Designing a minibinder against the Microbacterium tail terminator

An arginine projects from a strand of the Microbacterium tail terminator, offering a binder both a charged tip to pair with and a long stem to lean on. The site around it is mostly strands and loops, and the binder is an 89-residue helical protein. Nothing here is measured experimentally; structures and binding effects are computational predictions.

Target sequence: MSARSDLAELIAPDAPDTWEIHAHPVNLLPFDDPQTTVAVVIEQRSMTAGNTSPDGNGMPIAVELMLWVVVDGSRGDDTPDVEDLLEDAAATMIRILEPLPTHVWDGAATRDAYDNQKPAYQFTIRASGALTLEESA

Starting binder: SKEQEVAVLNIFNEIQQLALLAKTPETKKKGEEAMLASKDAMRAVMHVEKAEGYDPELEAAFDEAYDDFVSYYLDFKEAVEEQLAAEAQ

Modelled complex:
Amino acid sequence: MSARSDLAELIAPDAPDTWEIHAHPVNLLPFDDPQTTVAVVIEQRSMTAGNTSPDGNGMPIAVELMLWVVVDGSRGDDTPDVEDLLEDAAATMIRILEPLPTHVWDGAATRDAYDNQKPAYQFTIRASGALTLEESA
Amino acid sequence: SKEQEVAVLNIFNEIQQLALLAKTPETKKKGEEAMLASKDAMRAVMHVEKAEGYDPELEAAFDEAYDDFVSYYLDFKEAVEEQLAAEAQ
């Protein structure tokens, strides 16, 4: 089970029906489905290990994830509609992320272009979990 | 710093282990409170790490969040230990 897939599963119940959630990077993010308004893309950036438990069974792991909220800039009649859609999507993602207990948003959504092409906001999230290490024998 | 992150992460891991043992409404509630405090502490770590250079206000915010987190952890741990002792009698 990946940290990316876990976050995707936590987001999906509260996400609008018109959003698509990708627990992995995509090279191009074509909005093939005309009903899709937002794509969410989750990438892993790093892992940090804590101390192995005293009994040797587990190791705490923190994972830093990049989450992108992406819109298709070619949809809508003009640029203000795209900007409003993106801002509303970012606000919605904030409402989904803030209550999560084990996934910590750092409090900044940064405007950037996803894959140098599509309008997006980038979120930095730290996920805390554990890794089982029982295979010592 | 990484030292701050690891300190929070190690206590979080102990809370997760204690949560497996919590059976009463009181111990479950204290476990939830400790988990929320870990979130505040980790966010404070992220803010310290993103600052350029030393920022005494962010460091103080981490120290406060961390101290609160440790207090919730110890309270949760004590409650679980009392629950287990009562179950053994």

That arginine is target Arg126, met by Met42, Met46 and Glu49 on the binder's second helix. The same helix forms salt bridges with target Glu98 and Asp106, while the first helix covers the area around target Pro60. Each mutant is made from, and compared with, the working design, meaning the best binder so far.

When it comes to lysine 2 to asparagine with glutamate 49 to glutamine, predicted binding gets worse. Binder position 2 has no lasting contact either way. At position 49, the salt bridge to target Arg126 becomes a hydrogen bond, so the missing charge is the likely cost, even though binder Val6 gains contact with target Gly50.

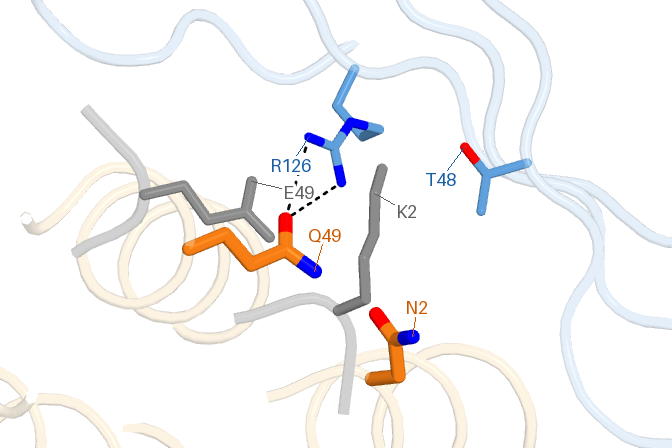
Glutamate 49 to glutamine and lysine 2 to asparagine, with old side chains gray, new ones orange, and target Thr48 and Arg126 blue. Throughout, dashed lines are the polar contacts of just the one model drawn; the text follows the consensus of the predictions, so the two can differ.

Lysine 2 to methionine with arginine 43 to threonine reads as a large loss for predicted binding. Binder Arg43 pairs with target Glu98 and hydrogen-bonds to the backbone of target Trp105. The mutant cannot be placed reliably, but a short, neutral threonine seems unlikely to do both jobs.

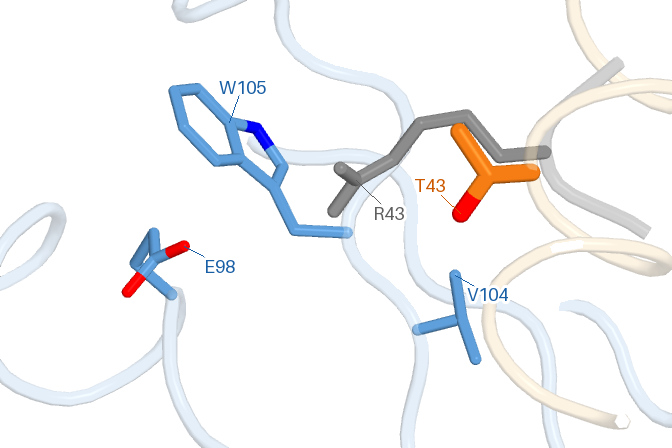
Arginine 43 to threonine, with target Glu98, Val104 and Trp105.

Lysine 39 to tryptophan with histidine 47 to lysine is predicted to bind far more loosely than the working design. Binder Lys39 hydrogen-bonds to the target backbone at Glu98 and Leu100, and binder His47 does so at Asp106. No dependable pose emerges; a bulky ring may not fit where the slender lysine lies.

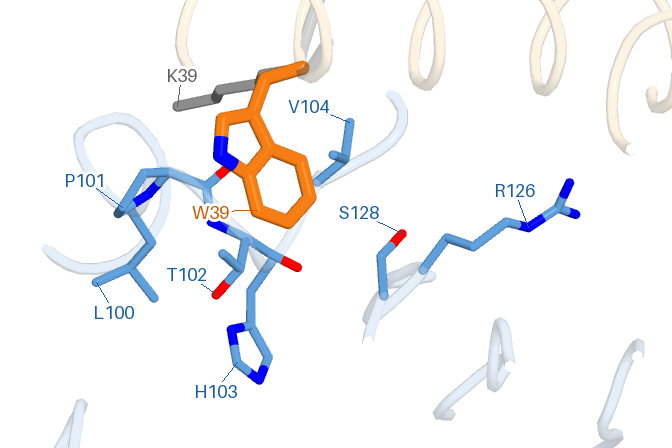
Lysine 39 to tryptophan, overlaid on the earlier pose, with target Leu100 through Val104.

Owing to leucine 9 to serine and phenylalanine 12 to serine, the modelled complex weakens. On the first helix, binder Leu9 covers target Pro60, Ile61 and Ala62, while binder Phe12 rests on target Thr102 and Ser128. The mutant's placement is uncertain, but two small polar residues presumably bury less of this surface.

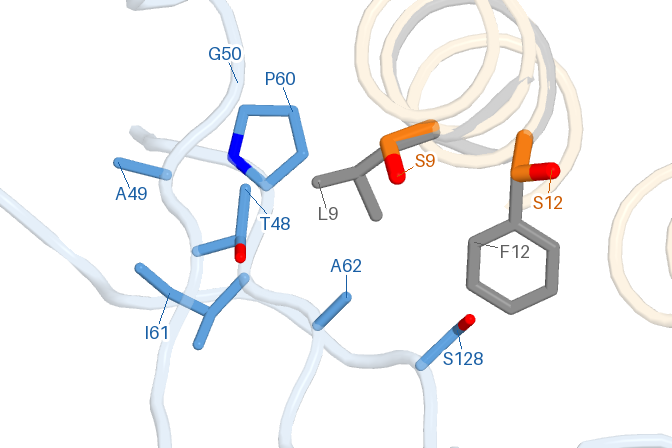
Leucine 9 and phenylalanine 12 to serine, overlaid on the earlier pose, with target Pro60, Ala62 and Ser128.

With lysine 39 to isoleucine and methionine 46 to aspartate, predicted binding gets much worse. No clear pose results. Isoleucine lacks the amine that bonds to the target backbone, and aspartate would put a negative charge beside target Asp106, where methionine lies across that residue, Thr124 and Arg126.

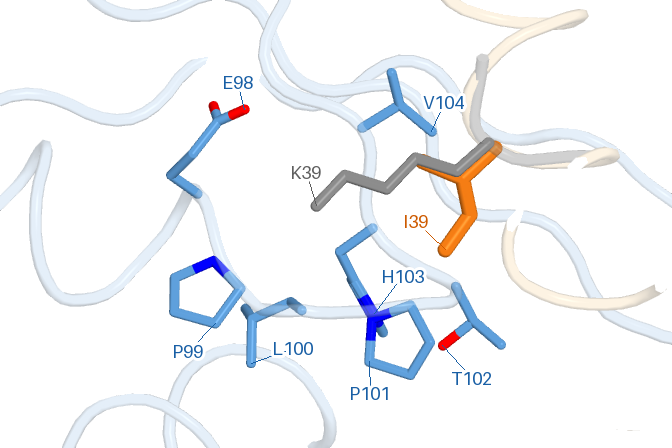
Lysine 39 to isoleucine, overlaid on the earlier pose, with target Glu98 through Val104.

Alanine 7 to leucine, threonine 27 to serine and tyrosine 54 to phenylalanine amount to a predicted loss. These sit in the binder's first helix, second helix and a loop. None steadily touches the target before or after, so contacts do not explain the result.

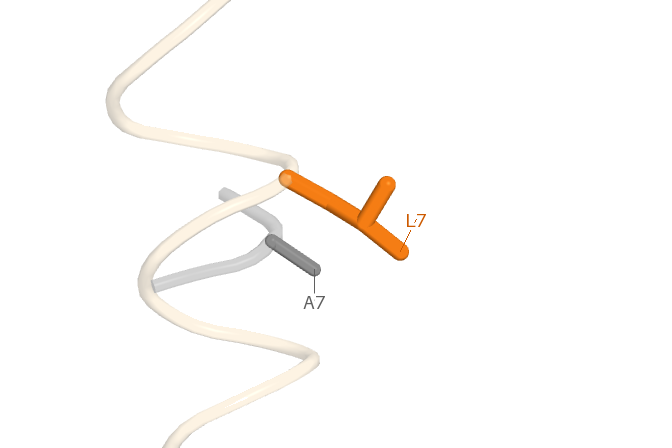
Alanine 7 to leucine, with no target residue near enough to draw.

Leucine 9 to aspartate with lysine 50 to tyrosine is expected to bind more loosely than the working design. Its pose is unresolved. Either swap could matter: one brings charge to the nonpolar patch at target Pro60, and the other removes the charge that pairs with target Asp106.

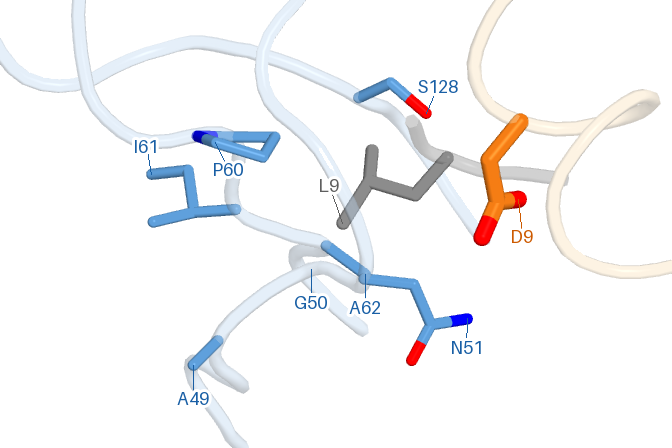
Leucine 9 to aspartate, with target Pro60, Ile61 and Ala62.

Owing to glutamate 5 to leucine and glutamate 49 to leucine, the predicted complex weakens greatly. Binder Glu5 has no steady partner in the working design, whereas binder Glu49 pairs with target Arg126. Losing that pair is a plausible cause, though there is no trustworthy pose to inspect.

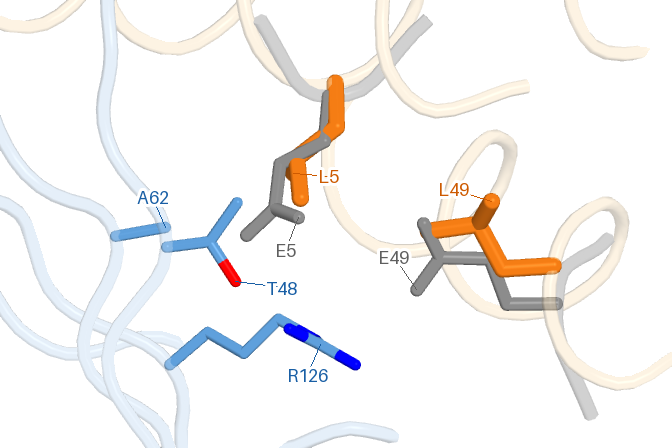
Glutamates 5 and 49 to leucine, with target Thr48, Ala62 and Arg126.

As for lysine 39 to valine, glutamate 49 to glutamine and lysine 50 to asparagine, computed binding gets much worse. The mutant finds no convincing position, perhaps because the second helix loses three charged groups that engage the target's Glu98 backbone, Arg126 and Asp106.

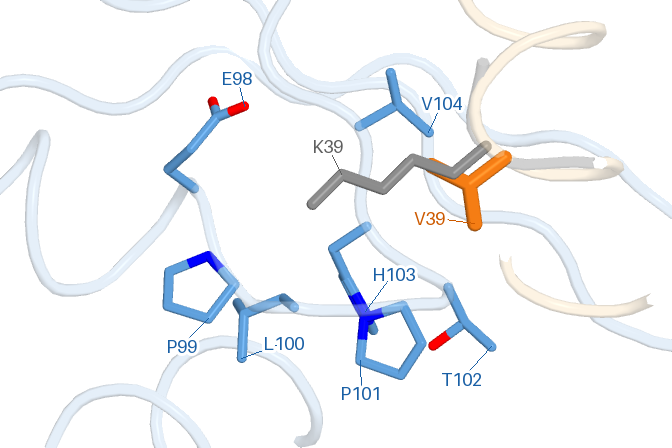
Lysine 39 to valine, overlaid on the earlier pose, with target Glu98 through Val104.

Asparagine 13 to tyrosine, lysine 29 to arginine and aspartate 40 to asparagine read as a gain for predicted binding. Binder Asn13 touches only target Pro60, while the broader tyrosine also reaches target Gly129 and Ala130. The other two positions have no steady contacts, making tyrosine the likeliest contributor, although it is not tested alone. All three swaps enter the working design.

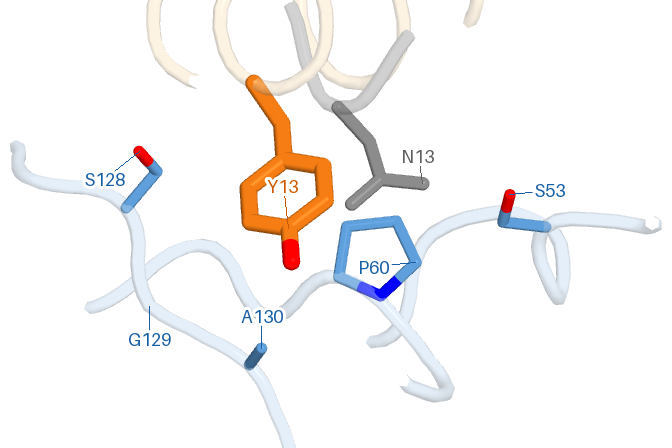
Asparagine 13 to tyrosine, with target Pro60, Gly129 and Ala130.

Tyrosine 13 to methionine, glutamine 16 to leucine and methionine 42 to aspartate give a far looser predicted complex. Binder Met13 keeps the tyrosine's partners, but position 16 loses its contact with target Thr102 and its hydrogen bond to target Ser128. Binder Asp42 still touches target Val104 and trades packing against target Arg126 for a salt bridge, which may not repay the cost of burying a charge.

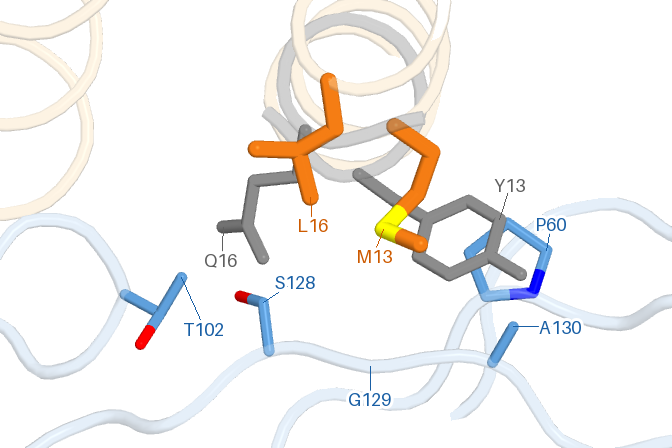
Tyrosine 13 to methionine and glutamine 16 to leucine, with target Pro60, Thr102 and Ser128.

Through leucine 9 to isoleucine and methionine 46 to phenylalanine, the modelled complex weakens. Isoleucine actually touches more of the target, including Thr48 through Gly50, and phenylalanine keeps methionine's partners. Binder His47, however, loses its bond to the target Asp106 backbone, suggesting that the new shapes seat the helices less well.

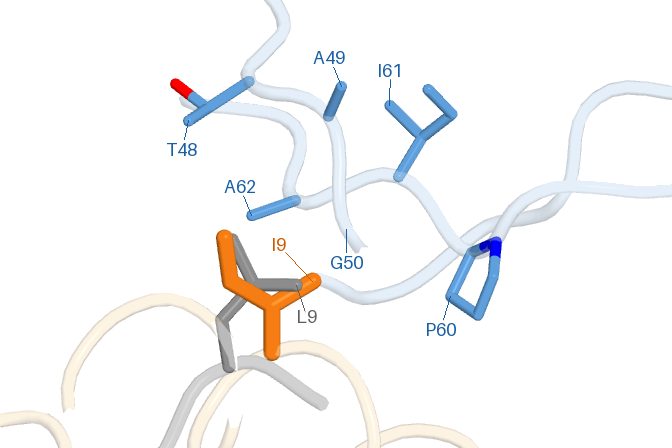
Leucine 9 to isoleucine, with target Thr48 through Gly50 and Pro60 through Ala62.

When it comes to asparagine 10 to glycine, phenylalanine 12 to histidine and lysine 50 to leucine, predicted binding gets much worse. Glycine gives up a hydrogen bond to the target Asn51 backbone. Histidine keeps target Ser128 but loses Thr102 and Val104, and leucine only grazes target Asp106. A new salt bridge from binder Glu5 to target Arg126 apparently cannot compensate.

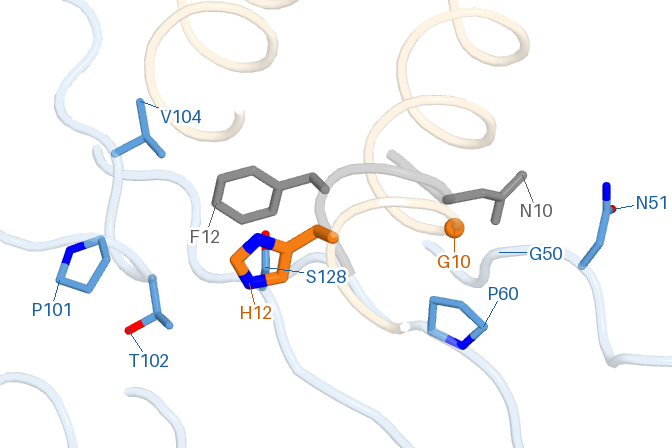
Phenylalanine 12 to histidine and asparagine 10 to glycine, with target Asn51, Thr102, Val104 and Ser128.

Asparagine 10 to aspartate, tyrosine 13 to leucine and valine 45 to phenylalanine count as a predicted loss. Aspartate drops the bond to target Asn51, and leucine merely brushes target Gly129, leaving Pro60 and Ala130. Binder position 45 hardly reaches target Arg126 with either residue, so the first two swaps are likelier causes.

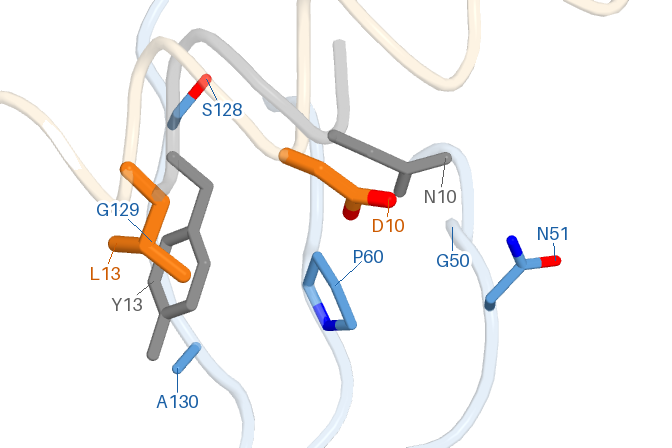
Tyrosine 13 to leucine and asparagine 10 to aspartate, with target Asn51, Pro60 and Gly129.

Asparagine 10 to leucine with methionine 46 to serine is predicted to bind far more loosely than the working design. Leucine exchanges the bond to target Asn51 for contact with target Pro60. Serine hydrogen-bonds to target Arg126 but no longer covers target Thr124. Binder Met42 also loses target Arg126, and binder His47 its backbone bond, suggesting that Met46 helps seat its neighbours.

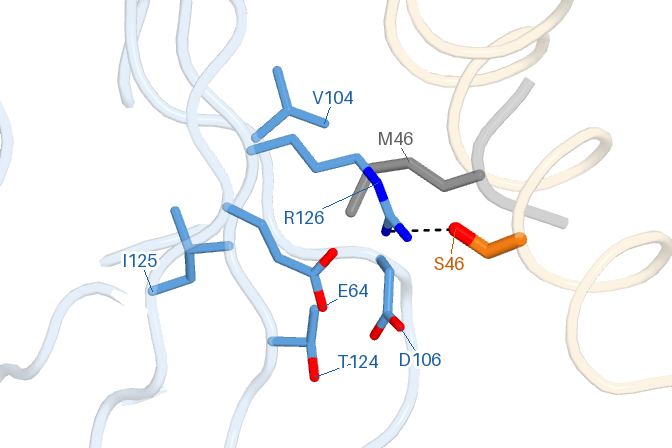
Methionine 46 to serine, with target Asp106, Thr124 and Arg126.

Owing to asparagine 10 to glutamine, arginine 43 to leucine and lysine 50 to arginine, the computed complex weakens. Glutamine preserves the bond to target Asn51, and the new arginine keeps the salt bridge to target Asp106 while adding a backbone bond. The cost probably lies with leucine, which gives up the links to target Glu98 and Trp105. Binder His47 loses its backbone bond too.

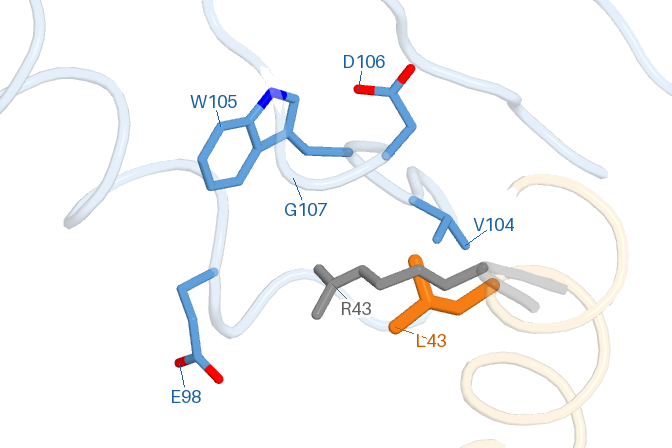
Arginine 43 to leucine, with target Glu98, Trp105 and Asp106.

With glutamine 16 to arginine and glutamate 49 to threonine, predicted binding gets worse. Arginine touches target Ala130 in place of Thr102 and Ser128, and threonine lets go of target Arg126. Binder Glu5 picks up a salt bridge to that arginine, seemingly without making up the difference.

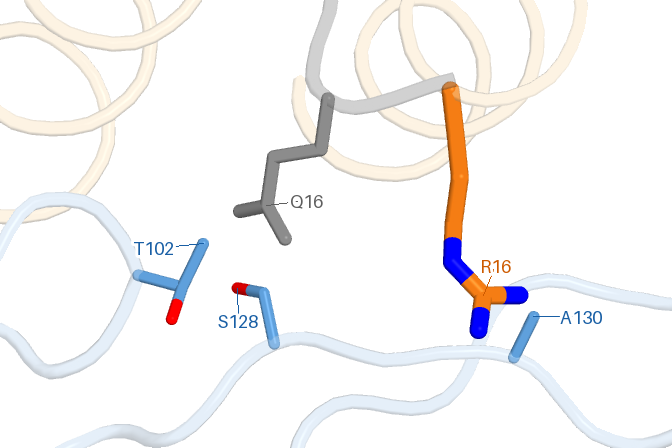
Glutamine 16 to arginine, with target Thr102, Ser128 and Ala130.

Glycine 31 to phenylalanine with serine 38 to asparagine reads as a large gain for predicted binding. Direct contacts explain little: on the second helix, phenylalanine has no steady target partner and asparagine only skims target Pro101. Elsewhere, binder Glu5 gains a hydrogen bond to target Thr48 and lies against both it and Arg126, while binder Phe12, Tyr13 and Gln16 each shed a contact. Replacing glycine may steady the helix or shift internal packing, but neither swap is tested alone. Both are kept.

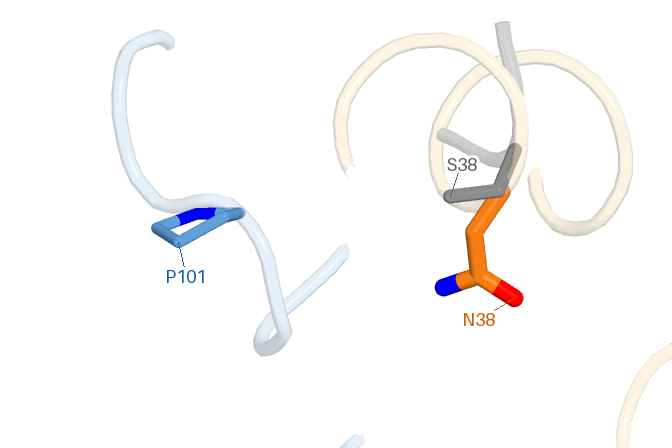
Serine 38 to asparagine, with target Pro101.

This mutant is the best design overall, predicted to bind far better than the start and with a confidently modelled interface. It carries Tyr13, Arg29, Phe31, Asn38 and Asn40.

Final binder: SKEQEVAVLNIFYEIQQLALLAKTPETKRKFEEAMLANKNAMRAVMHVEKAEGYDPELEAAFDEAYDDFVSYYLDFKEAVEEQLAAEAQ

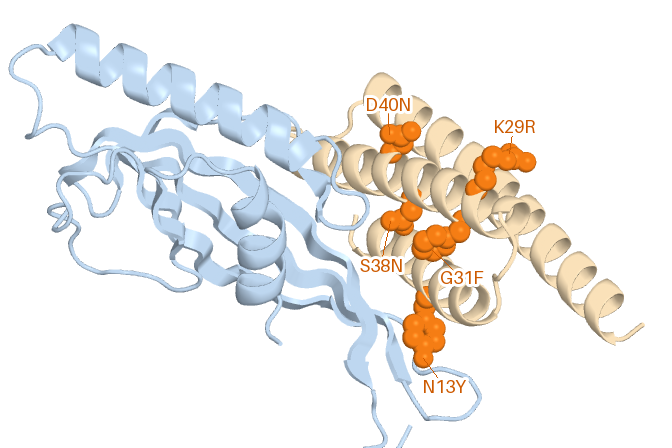
The final complex, with the target pale blue, the binder pale orange and side chains that differ from the start as orange spheres.

The predictions favor a second helix with flexible nonpolar side chains surrounded by matched charges. Binder Met42 and Met46 cover target Val104 and Arg126. Binder Glu49 pairs with that arginine, joined by Glu5 from the first helix, while binder Arg43 and Lys50 answer target Glu98 and Asp106. Binder Lys39 and His47 supply hydrogen bonds to the target backbone.

On the binder's first helix, they favor leucine at 9 over target Pro60 through Ala62, an amide at 10 for the target Asn51 backbone, and aromatic rings at 12 and 13 along target Ser128 through Ala130. They also favor binder Phe31 and Asn38 together, despite scant target contact. Since every mutant combines swaps, individual roles remain inferences, but the predictions argue against neutralizing the salt bridges, putting small polar or acidic residues at the packing positions, and assuming that more contacts make a better design.